# A minibinder for rice glutaredoxin-C13

The target is Glutaredoxin-C13 from rice, *Oryza sativa* subsp. *japonica*.

Target sequence: MAEMVARLASERAVVVFTKSGCCMCTAVTTLLGELAVSAAVHELDREPLGKEMERELARRLYGSGGRGGPAVPAVFIGGSLVGSTSKVMAMHLKGELVPMLKNAGALWL

Starting binder: QLSKKELELKRLKRVAKIMLDAMTKQFEKALKNGEINEDFIKKHLKEIQMPKDFIIKQLKEIN

Backbone model:
């Protein structure tokens, strides 16, 4: 499972895992769109192994054996997991997100 | 030219609006499609907890 998630997460400079009916997934993809980022979006409810991917994403975001929070949105930049909604939004307001996107080749200009 | 605090507040205002608009659109879509029920309301109320806590936390940290 970890290898499947890693493969999908590396297909483009920015990859976002989402689910149908996830409003914070919409918020994150809206922010990326405002920054002119073309992200690959994978809806887990359309993936054959979506539940297994969801468990793997939760494990990566929050660790084993626990509650931690929602598995989506899960945002990968340059093949590396950045985090979910709070982390991405916090990075943006601190001025850290745009430089990370540029370093990964996700932003032009 | 904006200070660090002013830039962070400006970005927080935009992020907060994006998050709130996404929640509003989800609710409006459910109303339009006749999908409002007890399960939808429970899920919606649970989902707004994180954006609320995030915005409050960031306002405190900037100030």

Everything here is computed, not measured: a structure prediction model supplies the structures, and its scoring of the interface, not a laboratory assay, decides each outcome.

## 1. Q26M, P51G and F54T

Problem: The first mutant changes Q26 on the binder's helix 1, and P51 and F54 on its helix 2. How does it compare with the starting design, which is the running best?

Solution: It comes out far behind in the prediction, so the starting design stays. F54 rests against target S86, M89, A90 and L93; T54 keeps only S86, adding an H-bond there. M26 stays against C23 but loses the side-chain H-bond to the backbone of G21, and G51 gives up P51's contact with M24. E47 gains contacts with C23 and M24. A likely reason is that threonine is too small to cover what phenylalanine covered, though the three changes are not separated.

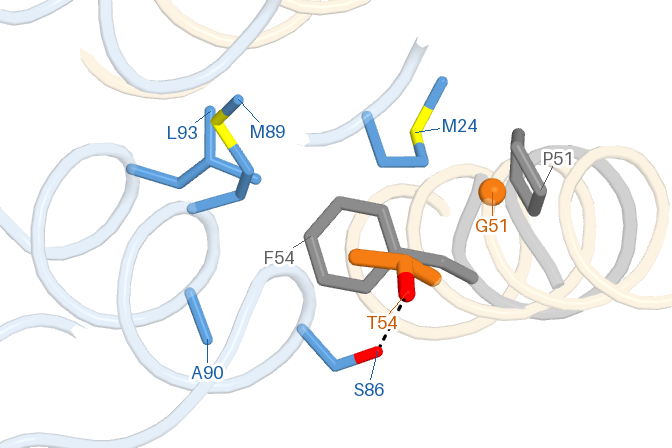
Binder changes F54T and P51G with target M24, S86, M89, A90 and L93; old side chains are gray, new ones orange and target residues blue. The close-ups each come from a single predicted structure, whose polar contacts are dashed; the description keeps to bonds found in a majority of the models.

## 2. R14K, V15M, M19W and P51V

Problem: Three changes fall on helix 1 and one, P51V, on helix 2. Does this mutant overtake the running best?

Solution: No, it comes out behind, and the running best is kept. K14 preserves R14's salt bridge with target E34, and M15 adds H92 and L93 to V15's contact with M89. W19, however, exchanges M89 for C23 while keeping M24, and V51 only grazes M24. Nearby, I18 loses L31, A22 loses A27 and M23 loses M24. Tryptophan's bulk may disturb this packing, but the mutant cannot isolate it.

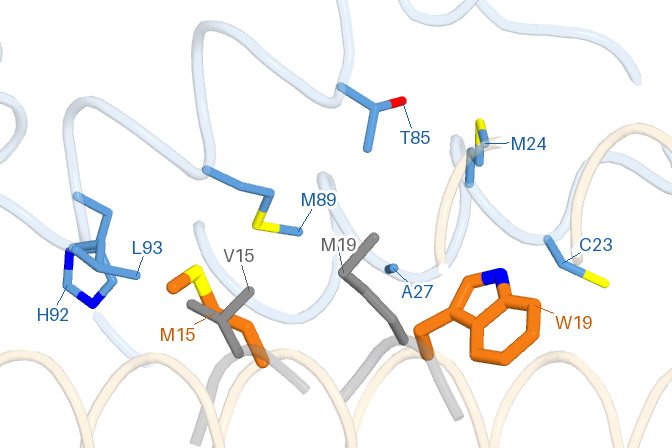
Binder changes M19W and V15M with target C23, M24, A27, T85, M89, H92 and L93.

## 3. E8K and M19N

Problem: Both changes are on helix 1, with E8 near its start and M19 near its middle. What happens to the prediction?

Solution: The mutant falls far behind and is dropped. In the running best, M19 sits against target M24 and M89, while E8 makes only slight contact with L93 and K94. The model finds no dependable placement for the mutant, so there are no new contacts to compare. One plausible reason is that asparagine, shorter and more polar, suits the two methionines poorly; E8K may also contribute.

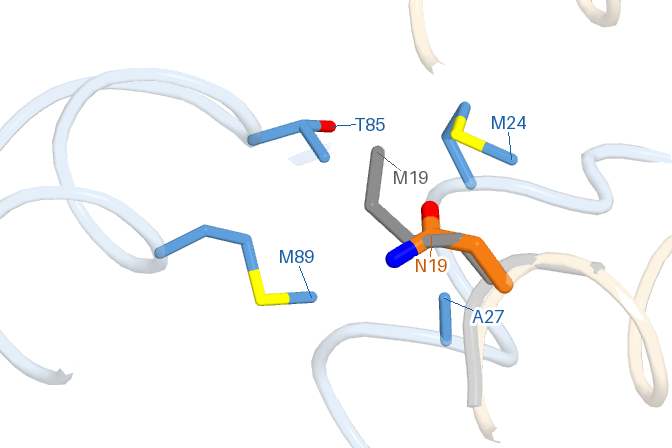
Binder change M19N with target M24, A27, T85 and M89.

## 4. A22L and F54Y

Problem: A22 on helix 1 gains a larger side chain, and F54 on helix 2 gains a hydroxyl. Is the mutant ahead or behind?

Solution: Far behind, so nothing carries forward. A22 lies against target C23, T26 and A27, and F54 against S86, M89, A90 and L93. With no reliable pose for the mutant, the fate of those contacts is unknown. Added size at 22 or added polarity at 54 could be responsible, and this pairing cannot say which.

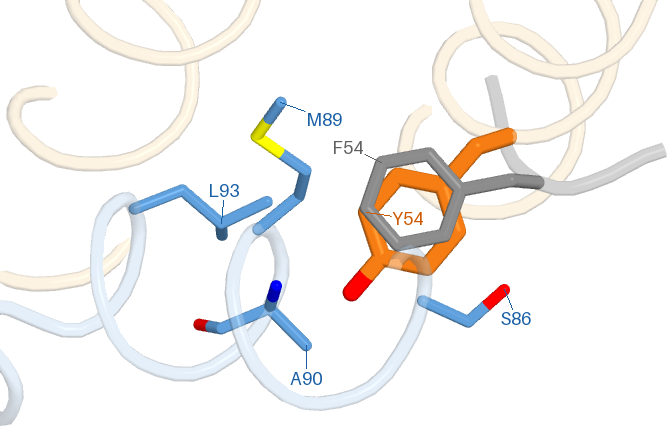
Binder change F54Y, laid onto the earlier design's pose, with target S86, M89, A90 and L93.

## 5. M19Q and M50V

Problem: One methionine on each helix is replaced, M19 on helix 1 and M50 on helix 2. Does the prediction improve?

Solution: The mutant comes out behind, leaving the running best in place. Q19 still meets target M24 but loses M89. V50 loses M50's packing against M24 and T85, keeping only a faint touch on S86. Valine's smaller side chain probably reaches less of this surface, although M19Q may share the blame.

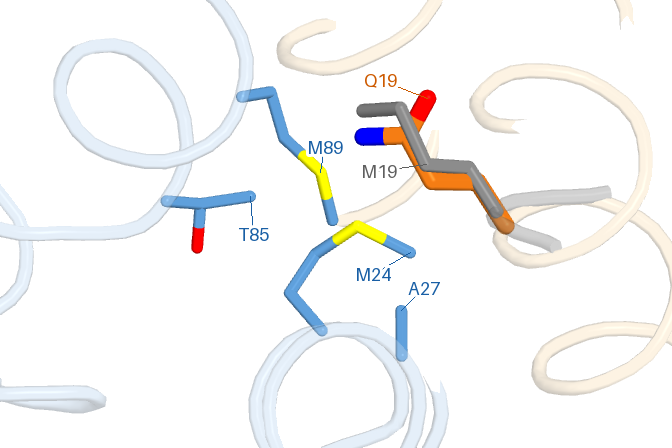
Binder change M19Q with target M24, A27, T85 and M89.

## 6. E8Y and R14S

Problem: Both changes are on helix 1: an acid becomes aromatic at 8, and a base becomes a small polar residue at 14. Which way does the prediction move?

Solution: It moves against the mutant, which comes out behind and is set aside. Y8 gains firm contact with target L93, but S14 only brushes E34, where R14 had a salt bridge. Serine carries no charge to pair with E34, a probable cost. I18 gains E34, while A22 loses C23 and M23 loses M24.

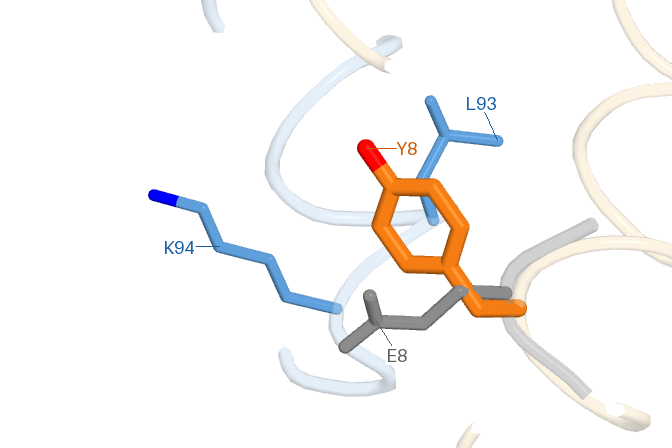
Binder change E8Y with target L93 and K94.

## 7. E8N and A22T

Problem: Position 8 loses its charge, and position 22, also on helix 1, becomes slightly larger and polar. Does this help?

Solution: In the prediction this mutant, too, is behind, and the running best stands. N8 makes the same slight contact with target L93 and K94 as E8. T22 keeps all of A22's neighbors: C23, T26 and A27. The one recorded loss is R11's side-chain H-bond to the backbone of L93. That may matter, but the contacts do not settle the cause.

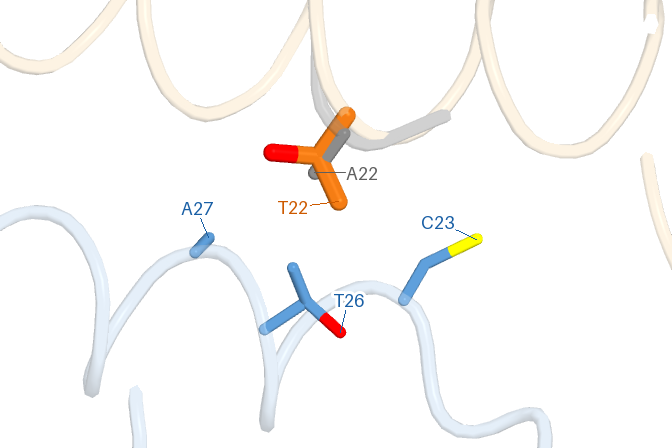
Binder change A22T with target C23, T26 and A27.

## 8. E8M and M50F

Problem: Position 8 on helix 1 becomes hydrophobic, and position 50 on helix 2 becomes aromatic. Where does the mutant land?

Solution: It comes out ahead and becomes the running best, carrying M8 and F50 forward. F50 keeps M50's contacts with target M24 and T85 and adds S86; the larger aromatic side chain plausibly covers more surface. M8 still makes only slight contact with L93 and K94. Q26 and E47 each gain a side-chain H-bond to the backbone of C23, while P51 loses M24. Credit belongs to the pair.

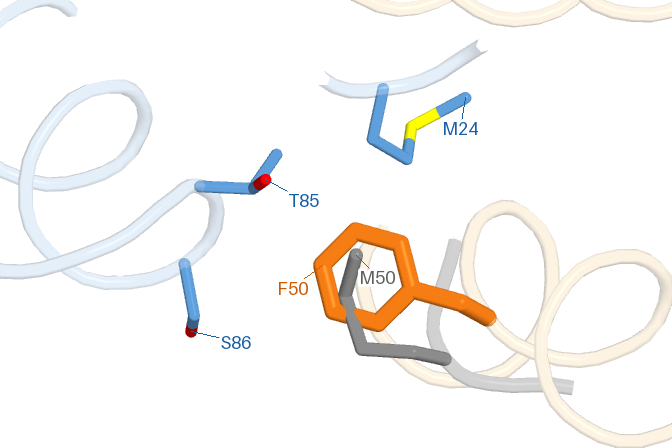
Binder change M50F with target M24, T85 and S86.

## 9. M23A, Q26N and E47N

Problem: Starting from the M8/F50 design, three side chains are shortened: M23 and Q26 on helix 1, and E47 on helix 2. Is this better or worse?

Solution: The shortened mutant is ahead in the prediction, so A23, N26 and N47 join the running best. Its contacts do not explain why. A23 merely grazes target C23, where M23 packed. N26 keeps its contact with C23 and the side-chain H-bond to the backbone of G21, but loses the one to C23. N47 also stays beside C23 without E47's H-bond to its backbone. The recorded gain is M19 against M89.

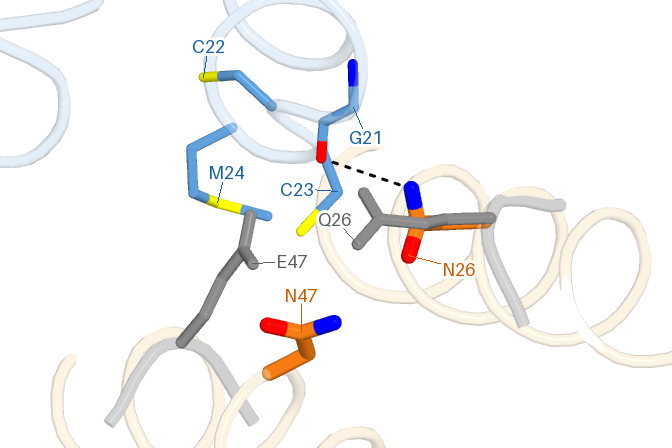
Binder changes Q26N and E47N with target G21, C22, C23 and M24.

## 10. A22M and N37V

Problem: Helix 1 receives a larger hydrophobic residue at 22, and the loop between the helices receives valine at 37. Does the new running best give way?

Solution: It does not; the mutant lands far behind. A22 sits against target C23, T26 and A27, whereas N37 has no steady target contact. The mutant yields no trustworthy pose, so the contacts cannot explain the result or show which change is responsible.

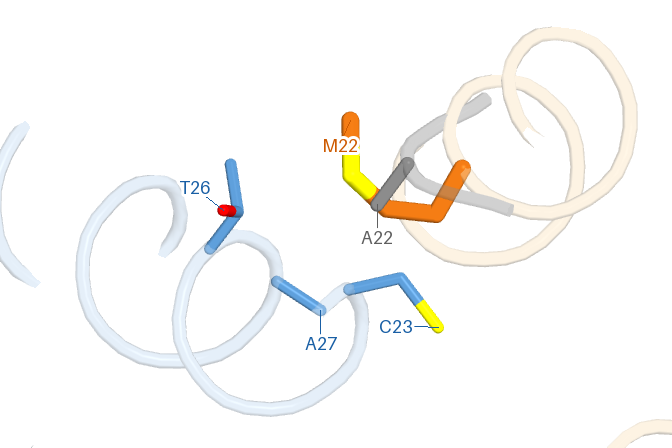
Binder change A22M with target C23, T26 and A27.

## 11. A22M, K25L, F40T and P51V

Problem: A22M appears again, now with K25L on helix 1 and F40T and P51V on helix 2. Does the different company change the result?

Solution: It does: this mutant comes out ahead, and all four changes carry forward. M22 holds A22's contacts with target C23, T26 and A27. Neither 25 nor 40 touches the target steadily before or after, and V51 brushes M24 much as P51 did. I62 gains L93, while V15 loses L93 and N26 loses its H-bond to the backbone of G21. The contacts give no clear reason, but A22M is evidently not ruinous in every setting.

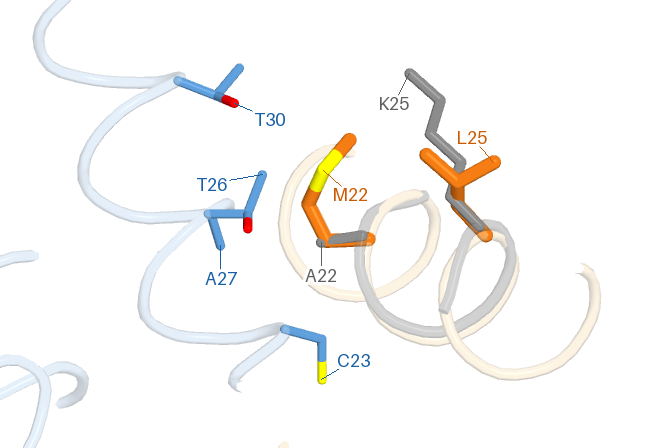
Binder changes A22M and K25L with target C23, T26, A27 and T30.

## 12. F50H and F54I

Problem: Both phenylalanines on helix 2 are replaced, one by histidine and one by isoleucine. How does the mutant fare?

Solution: Far behind, and the running best remains. H50 keeps target M24 but loses T85. I54 keeps S86 and gains T85, yet gives up M89, A90 and L93. V51 gains M24 and Q58 gains A90, while M8 loses K94. Losing two large hydrophobic aromatics is a reasonable explanation, though their separate costs are unknown.

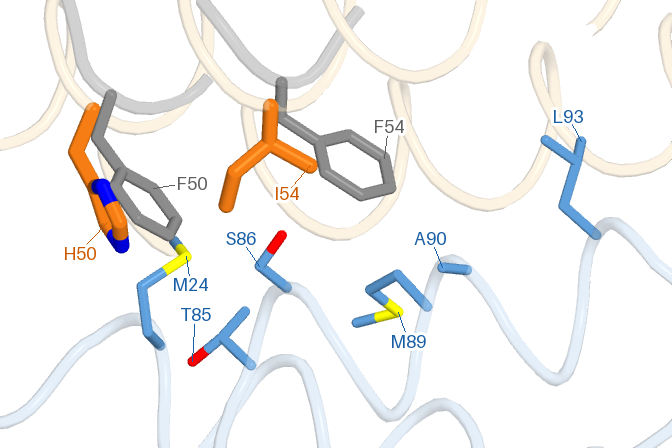
Binder changes F54I and F50H with target M24, T85, S86, M89, A90 and L93.

## 13. L12M, K43R and N47Y

Problem: L12 on helix 1 changes to another hydrophobic residue, K43 on helix 2 keeps its charge, and N47 on helix 2 becomes aromatic. What is the outcome?

Solution: The prediction puts this mutant far behind, so it is not adopted. M12 keeps target L93, and Y47 adds M24 to N47's contact with C23. R43, however, lacks K43's side-chain H-bond to the backbone of G21, and M19 loses both M24 and M89. Tyrosine's extra bulk may crowd M19, but the changes remain entangled.

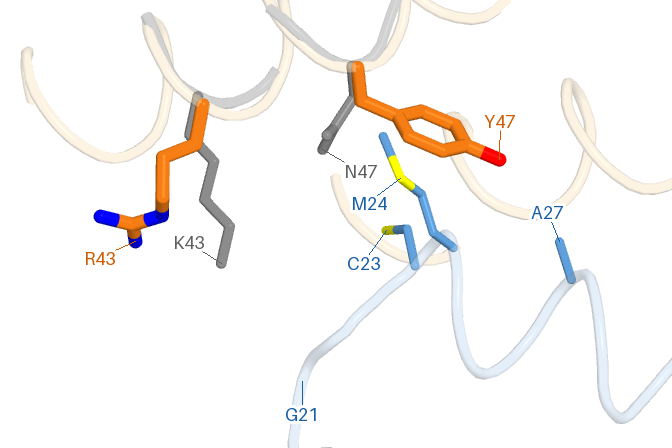
Binder changes N47Y and K43R with target G21, C23, M24 and A27.

## 14. K43L and N47F

Problem: The same two helix 2 positions, 43 and 47, now both become hydrophobic. Does that work better than the running best?

Solution: This mutant also comes out behind. L43 has no steady target contact; lacking lysine's polar amine, it cannot replace the side-chain H-bond to the backbone of G21. F47 stays against C23, as N47 did, and I62 loses L93. The lost H-bond is a plausible cost, but F47 could matter as well.

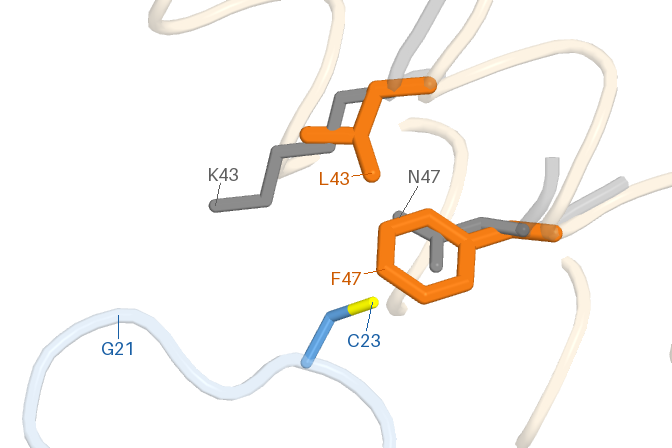
Binder changes N47F and K43L with target G21 and C23.

## 15. V15I and N26D

Problem: On helix 1, V15 grows by one carbon and N26 becomes acidic. Does either direction win?

Solution: Neither: the mutant is level with the running best, which is retained. I15 adds target H92 and L93 to V15's contact with M89, and D26 stays against C23. Against that, R11 loses H92, while L12 and F54 lose L93. These gains and losses may roughly offset one another.

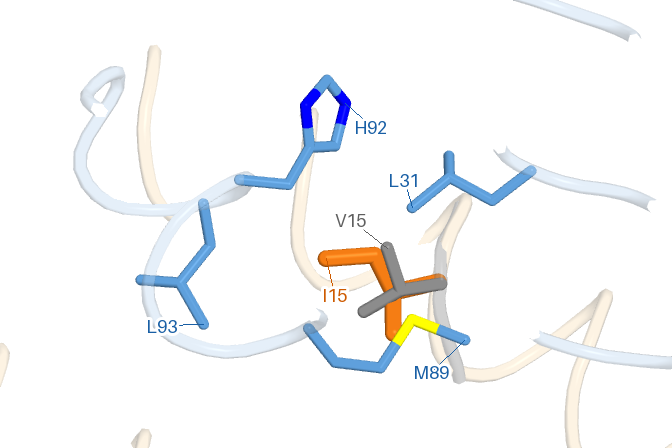
Binder change V15I with target L31, M89, H92 and L93.

## 16. V15I and A23F

Problem: V15I returns, this time with a large aromatic side chain at 23, also on helix 1. What does the prediction say?

Solution: It places the mutant behind. I15 again reaches target M89, H92 and L93, and F23 packs firmly against C23 and M24, which A23 only skims. F50 gains S86. Yet M19 loses M24, and both M22 and N47 lose C23. Phenylalanine's bulk at 23 may displace these neighbors.

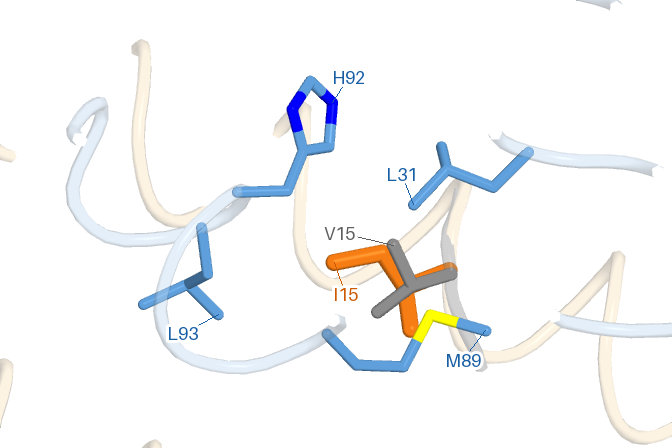
Binder change V15I with target L31, M89, H92 and L93.

## 17. L12P and F54Q

Problem: Proline enters helix 1 at 12, and glutamine replaces F54 on helix 2. Can the interface accommodate both?

Solution: Apparently not, since the mutant is predicted far behind. L12 rests on target L93, and F54 on S86, M89, A90 and L93. No confident arrangement emerges to show what replaces them. Proline commonly disrupts helices, which may be part of the reason, but F54Q is not cleared.

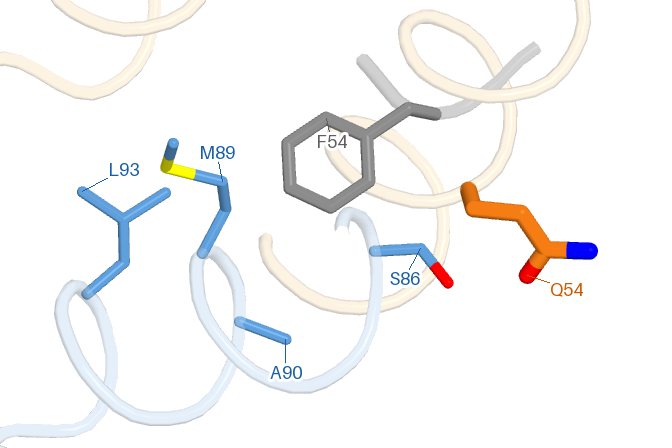
Binder change F54Q with target S86, M89, A90 and L93.

## 18. R11Y, M22L, A23V and F50A

Problem: Three changes on helix 1 and one on helix 2 alter four positions together. Does the mutant displace the running best?

Solution: No, it finishes far behind. R11 meets target H92 and L93, M22 meets C23, T26 and A27, A23 skims C23 and M24, and F50 meets M24 and T85. The model gives no dependable new pose. Alanine's small size at 50 is one plausible cost among several.

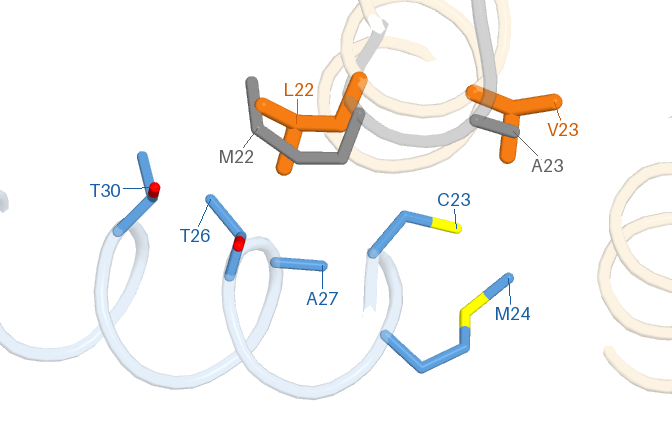
Binder changes M22L and A23V with target C23, M24, T26, A27 and T30.

## The overall best

The mutant from problem 11 is the overall best, and the prediction places it far ahead of the starting design.

Final binder: QLSKKELMLKRLKRVAKIMLDMATLNFEKALKNGEINEDTIKKHLKNIQFVKDFIIKQLKEIN

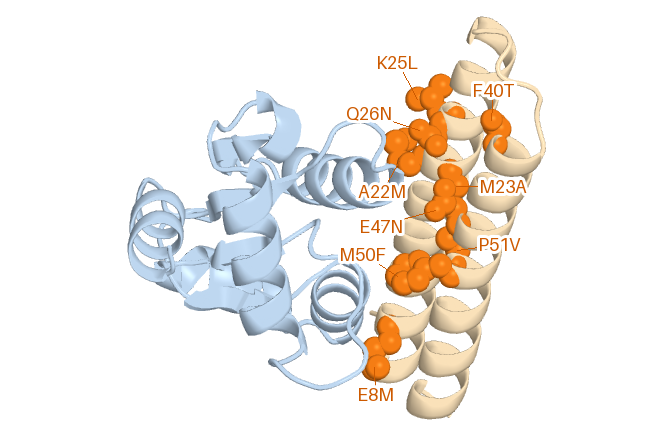
The whole final complex, with the target pale blue, the binder pale orange and side chains that differ from the start shown as orange spheres.

## What this target wants from a binder

The predictions favor two helices that lay hydrophobic side chains across target C23, M24, M89 and L93, with a few polar contacts at the edges.

On helix 2, they favor large aromatics at 50 and 54. F50 arrives in a winning pair, and the mutants with valine, histidine or alanine at 50 all fall behind. So do those with threonine, tyrosine, isoleucine or glutamine at 54, though always alongside other changes.

On helix 1, methionine at 19 is worth keeping: tryptophan, asparagine and glutamine all appear in losing mutants. L12 covers L93, and proline there is a risk. Position 22 depends on context, since methionine fails beside N37V but succeeds in the final combination. Position 23 seems to favor a small residue, as A23 arrives in a winning mutant and larger replacements lose. Isoleucine at 15 gains contacts without improving the prediction.

For polar contacts, a positive charge at 14 can pair with E34, which serine cannot do. K43 bonds to the backbone of G21, a contact neither arginine nor leucine keeps, although both were tried with an aromatic at 47. Avoid polar or undersized replacements for the central hydrophobics, and avoid added bulk near C23 unless its neighbors keep their places. More contacts alone do not guarantee a better prediction.